# Mutating a nanobody against a Paraburkholderia thioredoxin family protein

The target is a thioredoxin family protein from Paraburkholderia: MTPITLYHDGCSICVAVVESMDTLIDKTRFALRVVNLSERREAVAEAEALHVSRLPSLVFGGQVIEIDPHAPISDFRAPEWHVGPSPESL

The starting nanobody, numbered sequentially along its chain: EVQLVESGGGLVQPGRSLTLSCAASGFTIDKYLMGWYRQAPGKQRELVAAILSDSTFYADSVKGRFTISRDNAKNSIYLQMNSLRPEDTALYYCAAFDFSNLEYYWGQGTQVTVSS

Structure prediction before any mutation:
């Protein structure tokens, strides 16, 4: 099975795409992972290294497919220069 | 072999209506995420409406004015655009996402111009 990752921002459009993907994807050919970048900000750098620029996006085999894109991934970066662990850890 | 062909664009006055059509060939549309996008000069392309199975989606800017529909017998989707405004002026694209092959297909676009 081919691994694929769907990165999204958790908005209503993204939820509809996630539901459609989970329903319609051929699970005998593809292993779907879903990553909500508003909840998993540590994964933003990983997704940017794979050339994800807008959300939602699907990544597999080195390819990026934007699906109904509406938000730039940069909106979900943690500010690296001035932010360490969560405010409670500082 | 896979084609999406838009038609029905044109110049119309504000407040009027226009119907866009998109005919698909090389695949049957019934299991595809079908949609209409638009791009105005100097602006980013935006999703206008989408249809998947029995579900539809509309951008906030067009809700209540635009209606997407599907005719499986003609292998086509449509966009009924009512109460057109100058800000609806754009190049309108038909698009299809194939969940089985993870591929996106695009039409060439049809121009809609709303002007007095």
């Amino acid at each position: 099975m081919t691994p694929i990752t769907l990165y999204h921002d958790g908005c209503s459009i993204c939820v509809a795409v996630v539901e459609s993907m989970d329903t319609l994807i051929d699970k005998t050919r593809f292993a779907l992972r879903v990553v909500n970048l508003s909840e998993r900000r540590e994964a933003v750098a990983e997704a940017e290294a794979l050339h994800v620029s807008r959300l939602p996006s699907l990544v597999f085999g080195g390819q990026v497919i934007e699906i109904d894109p509406h938000a730039p991934i940069s909106d979900f970066r943690a500010p690296e220069w001035h932010v360490g662990p969560s405010p409670e850890s500082l | 072999e896979v084609q999406l062909v838009e038609s029905g664009g044109g110049l119309v006055q504000p407040g009027r209506s226009l119907t866009l059509s998109c005919a698909a060939s090389g695949f049957t549309i019934d299991k595809y995420l079908m949609g209409w996008y638009r791009q105005a000069p100097g602006k980013q392309r935006e999703l206008v409406a989408a249809i998947l199975s029995d579900s539809t989606f509309y951008a906030d800017s067009v809700k209540g004015r635009f209606t997407i529909s599907r005719d499986n017998a003609k292998n086509s989707i449509y966009l009924q655009m009512n109460s057109l405004r100058p800000e609806d002026t754009a190049l309108y694209y038909c698009a299809a996402f194939d969940f089985s092959n993870l591929e996106y297909y695009w039409g060439q676009g049809t121009q809609v111009t709303v002007s007095s």

All structures and binding effects here are inferred by computation, not measured.

## 1. F97->I + L102->W

The pair F97->I + L102->W is predicted to weaken binding, so the starting design remains the reference. There, binder F97 rests on target I65 and I67, and binder L102 sits among target I4, M21, F30, L58 and F60. The candidate cannot be placed reliably. Tryptophan may crowd that hydrophobic pocket, but either mutation could be responsible.

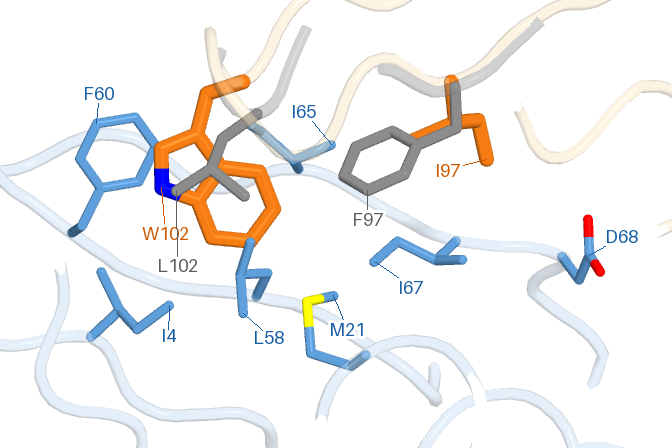
F97->I + L102->W laid onto the reference pose, with old side chains gray, new ones orange, and target residues, including M21, F60 and I67, blue. The close-ups each come from a single predicted structure, whose polar contacts are dashed; the text counts only contacts that most of the models share.

## 2. F99->D

F99->D is computed to be unfavorable. The phenylalanine covers target S20, M21 and L24 on a helix, whereas the aspartate variant has no dependable pose. Burying a carboxylate against this largely nonpolar surface is probably costly.

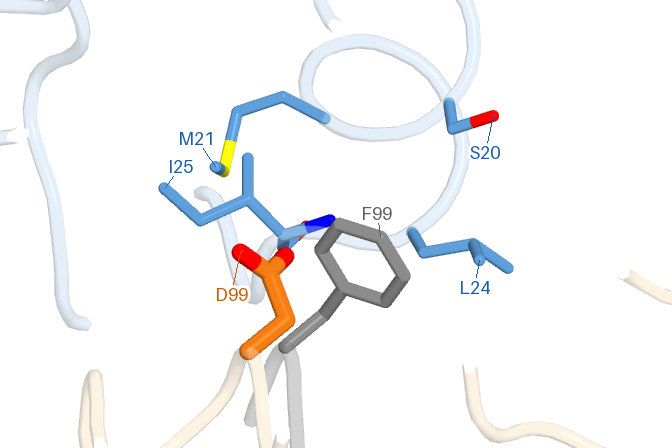
F99->D laid onto the reference pose, beside target S20, M21, L24 and I25.

## 3. S53->R + F57->H

With S53->R + F57->H, the nanobody is predicted to bind far better and becomes the reference. Binder S53 had no consistent partner; arginine lies against target E19, forms a salt bridge with it and hydrogen-bonds to target S20. Histidine keeps the contact with target I13 and adds H70. Together they apparently outweigh the loss of hydrogen bonds from binder Y37 and Y104 to target D68.

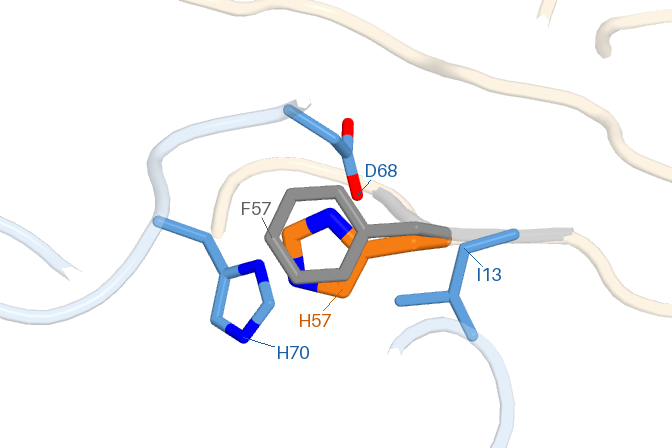
F57->H near target I13, D68 and H70, with the old binder laid onto the new pose.

## 4. H57->F

The reversion H57->F is expected to reduce affinity, so histidine contributes in its own right. Both rings touch target I13 and H70. Phenylalanine restores the tyrosine hydrogen bonds to target D68, while binder R53 stops packing against target E19. A smaller, polar ring may better suit a spot near the acidic D68.

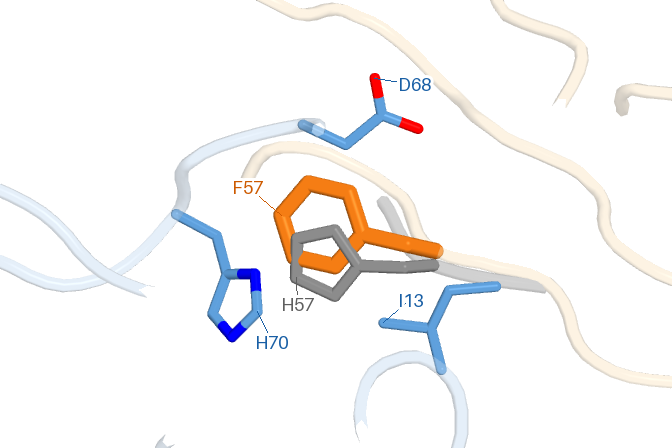
H57->F with target I13, D68 and H70.

## 5. R53->I + F99->L

R53->I + F99->L is predicted to destabilize the complex greatly. Isoleucine forfeits the salt bridge to target E19 and only grazes S20. Leucine keeps target M21 and L24 but loses V17 and S20. Both mutations thin the coverage of one helix, and their costs cannot be separated here.

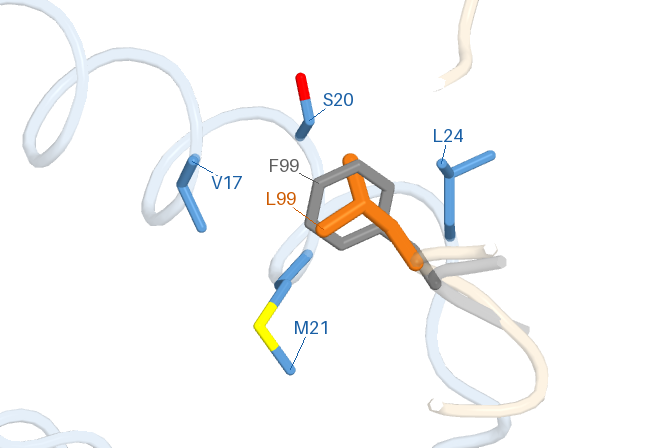
F99->L beside target V17, S20, M21 and L24.

## 6. L33->Y

L33->Y leaves predicted binding about the same and is not kept. Where leucine only brushes the target, tyrosine leans on target D68 and hydrogen-bonds to its backbone. However, binder R53 loses its salt bridge and binder F99 leaves target V17, so gains and losses may cancel.

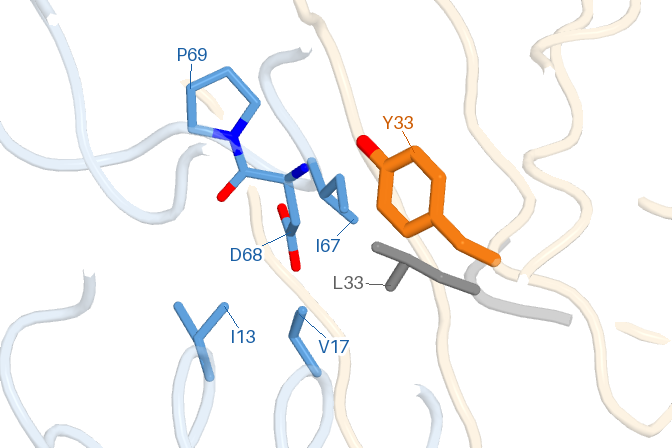
L33->Y among target I13, V17, I67, D68 and P69.

## 7. F97->Y

The F97->Y candidate is predicted to bind far worse. Either ring rests on target I67, and the small contact shifts elsewhere do not explain so large an effect. Perhaps the added hydroxyl is buried among nonpolar side chains without a partner.

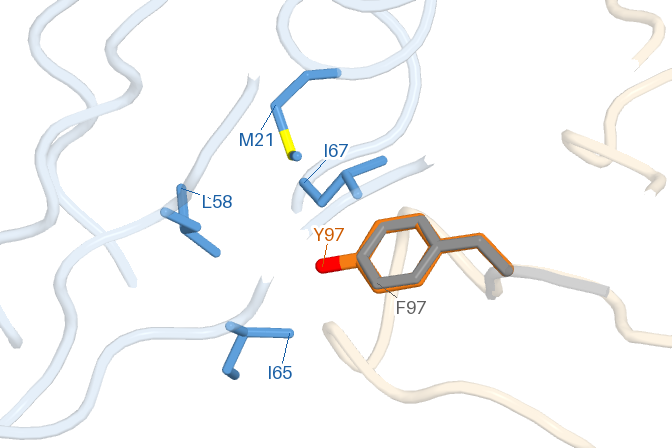
F97->Y with target M21, L58, I65 and I67.

## 8. Y104->S

Y104->S is expected to reduce affinity sharply. The tyrosine lies on target I67 and hydrogen-bonds to the backbone of D68; with serine, no trustworthy pose emerges. Serine retains a hydroxyl but presumably lacks the reach for either job.

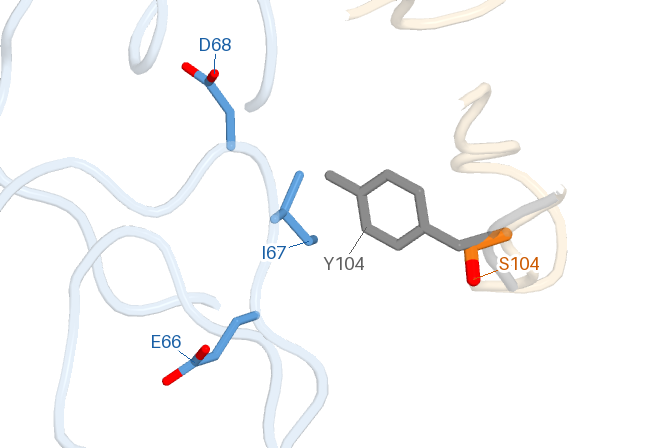
Y104->S laid onto the reference pose, near target E66, I67 and D68.

## 9. S55->Q

S55->Q is predicted to strengthen binding and is carried forward. Serine at this CDR2 position touches only target I13. Glutamine extends across target S12, I13 and A16 and hydrogen-bonds to S12, so its extra length and polar tip seem to suit this end of the helix.

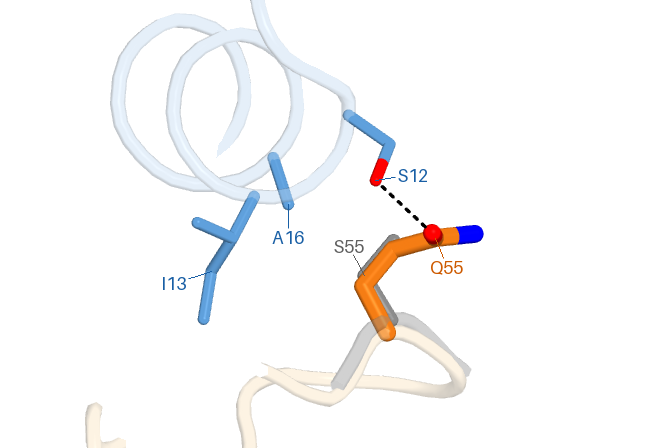
S55->Q beside target S12, I13 and A16.

## 10. K31->I

K31->I is computed to be roughly neutral, and the reference keeps lysine. Both side chains contact target L24, suggesting that lysine's aliphatic stem already supplies what isoleucine offers.

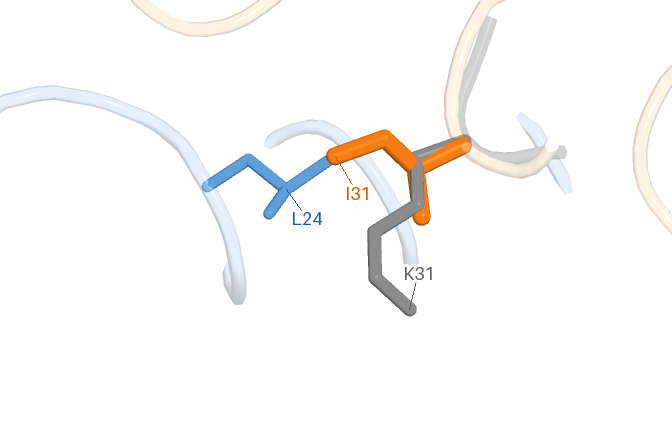
K31->I next to target L24.

## 11. F99->L

On its own, F99->L is predicted to weaken binding. The ring spans target V17, S20, M21 and L24, while leucine here reaches only M21. Binder F97 and S100 pick up contacts nearby, but these apparently cannot replace the broad aromatic face.

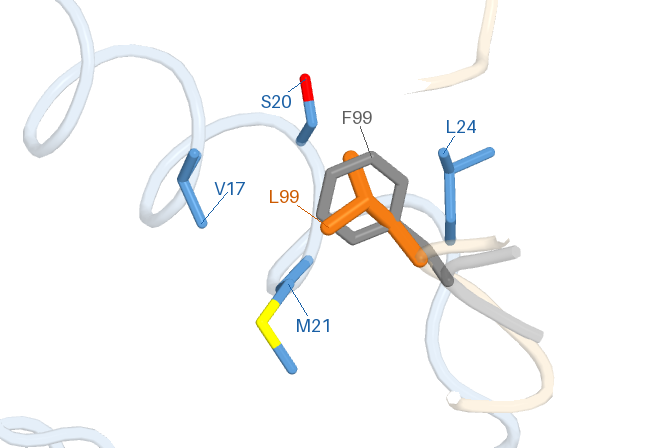
F99->L with target V17, S20, M21 and L24.

## 12. R53->G + Y104->S

Combining R53->G + Y104->S is computed to be strongly unfavorable, and the binding mode becomes uncertain. The mutations remove the charge that pairs with target E19 and the ring that covers target I67. Given candidate 8, the serine could account for this without the glycine.

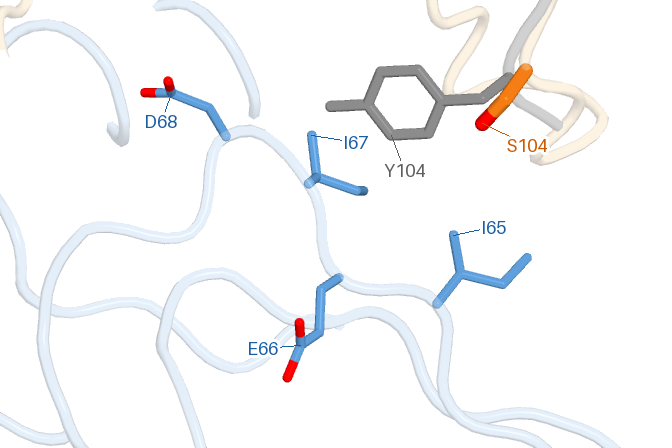
Y104->S laid onto the reference pose, beside target I65, E66, I67 and D68.

## 13. Y104->S

Y104->S alone, now in the reference carrying Q55, is again predicted to bind far worse. No reliable pose is found. The CDR2 gain seemingly cannot compensate for losing the tyrosine's hold on target I67 and the D68 backbone.

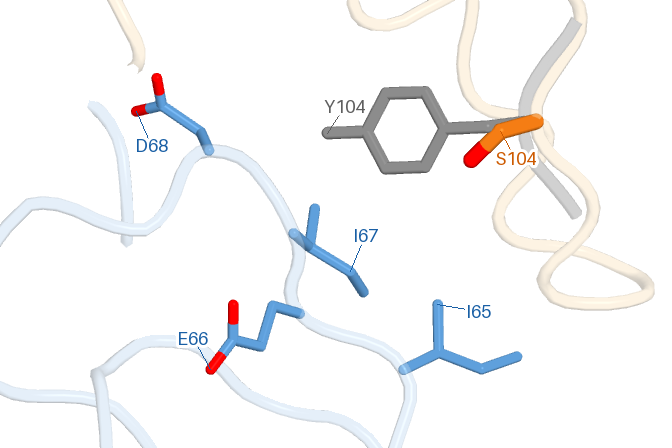
Y104->S superimposed on the reference pose, with target I65 through D68.

## 14. K31->N + H57->F

K31->N + H57->F is predicted to destabilize the complex substantially. Asparagine scarcely reaches target L24, where lysine made contact, while phenylalanine still meets target I13 and H70. Binder R53 also loses its salt bridge, and binder Q55 its packing against target S12. The reversion probably contributes, as in candidate 4, but asparagine's share is unknown.

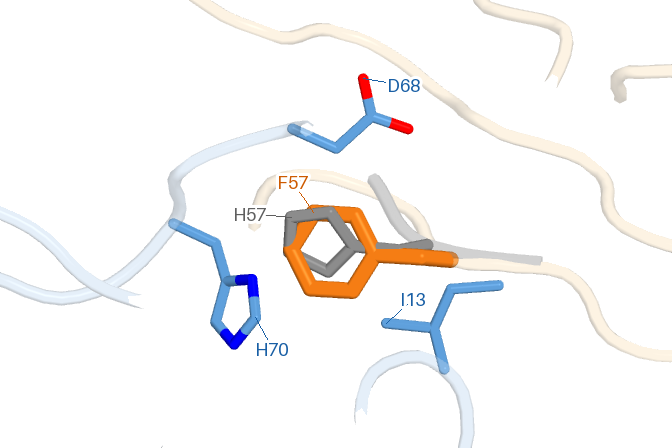
H57->F near target I13, D68 and H70.

## 15. K31->Y + F97->M

Affinity is expected to fall steeply with K31->Y + F97->M. Tyrosine merely skims target L24, and methionine gives up target I67 without finding a lasting partner. A flexible chain may substitute poorly for the rigid ring, although neither mutation is tested alone.

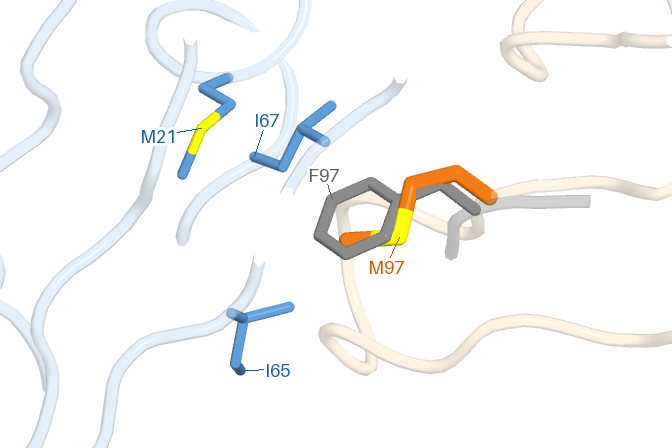
F97->M with target M21, I65 and I67.

## 16. H57->F + Y104->S

H57->F + Y104->S is predicted to weaken binding severely. The reference uses these positions to engage target I13, H70, I67 and D68, but the candidate's pose is too uncertain for comparison. Each mutation was already computed to be unfavorable alone, and nothing suggests a rescue.

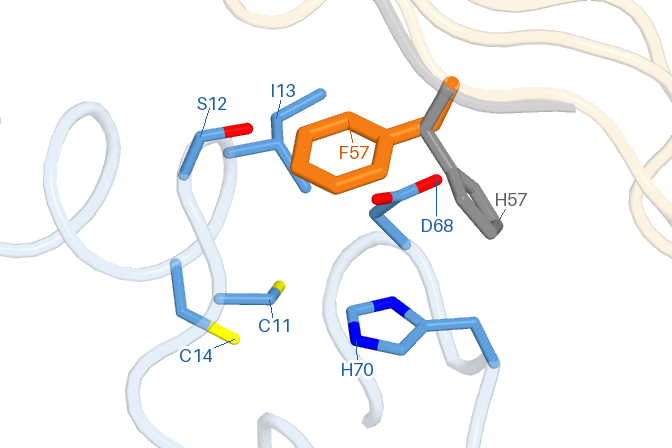
H57->F laid onto the reference pose, near target C11 through C14, D68 and H70.

## 17. F99->V

F99->V is computed to be highly unfavorable. Valine retains target S20 and M21 but loses V17 and L24. As with aspartate and leucine, a smaller side chain seems unable to cover successive turns of the helix as the ring does.

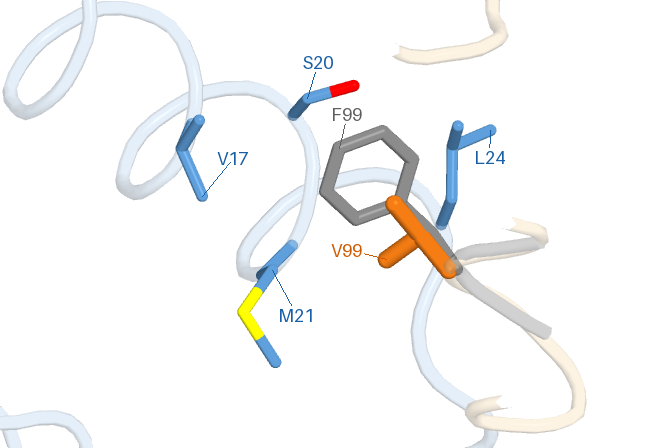
F99->V beside target V17, S20, M21 and L24.

## 18. L102->V

L102->V is predicted to stabilize the complex and is adopted. Valine keeps target F30 and F60 and exchanges M21 and L58 for I4 and I25. Binder F97 now meets target M21, and binder L33 meets target I67 and D68, although binder Q55 loses its hydrogen bond to target S12. The shorter side chain may let CDR3 settle more comfortably.

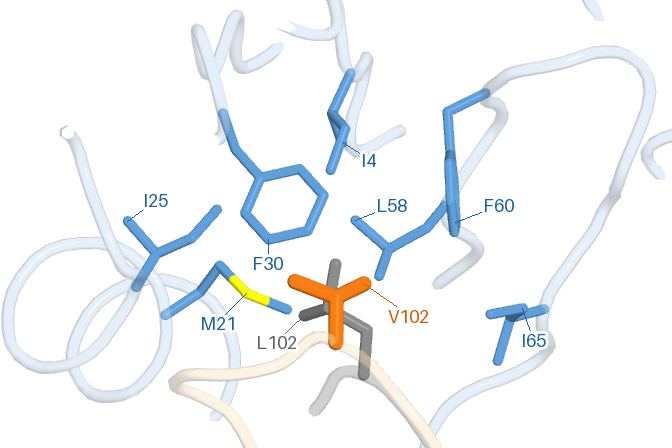
L102->V among target I4, M21, I25, F30, L58 and F60.

## What the predictions favor

The best design carries S53->R + S55->Q + F57->H + L102->V and is predicted to bind far better than the start, with a confidently modelled interface.

Its sequence: EVQLVESGGGLVQPGRSLTLSCAASGFTIDKYLMGWYRQAPGKQRELVAAILRDQTHYADSVKGRFTISRDNAKNSIYLQMNSLRPEDTALYYCAAFDFSNVEYYWGQGTQVTVSS

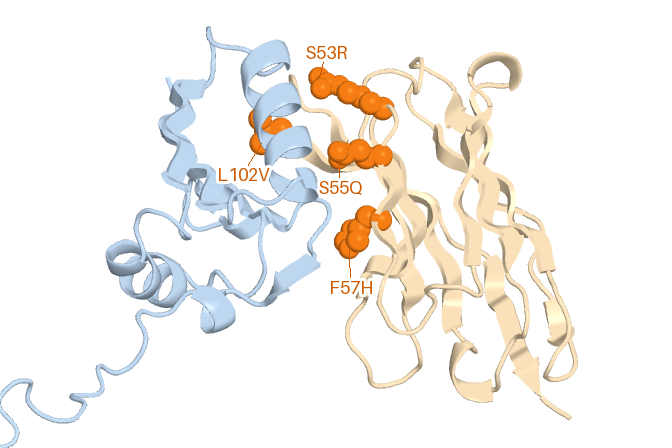
The whole final complex, with the target pale blue, the binder pale orange and the mutated side chains as orange spheres.

The predictions favor a hydrophobic CDR3 core: F97 against target M21 and I67, F99 across target S20, M21 and L24, and a compact V102 among target I4, I25, F30 and F60. Binder position 104 favors tyrosine, which in the final model rests on target I65 and hydrogen-bonds to the E66 backbone. Binder S100 and N101 add hydrogen bonds to the target's D26 backbone and R29, respectively, but are never varied.

In CDR2, polar side chains are favored. H57 touches target I13 and H70 and finally hydrogen-bonds to D68. R53 pairs with target E19, though its contribution is never isolated. Glutamine is preferred to serine at binder position 55, even though its initial contacts do not persist.

The predictions argue against shrinking binder F99, cutting Y104 down to serine, adding a hydroxyl to F97 or returning H57 to phenylalanine. Extra contacts with target D68 are a poor guide by themselves, since several candidates gain them and are still predicted to bind worse.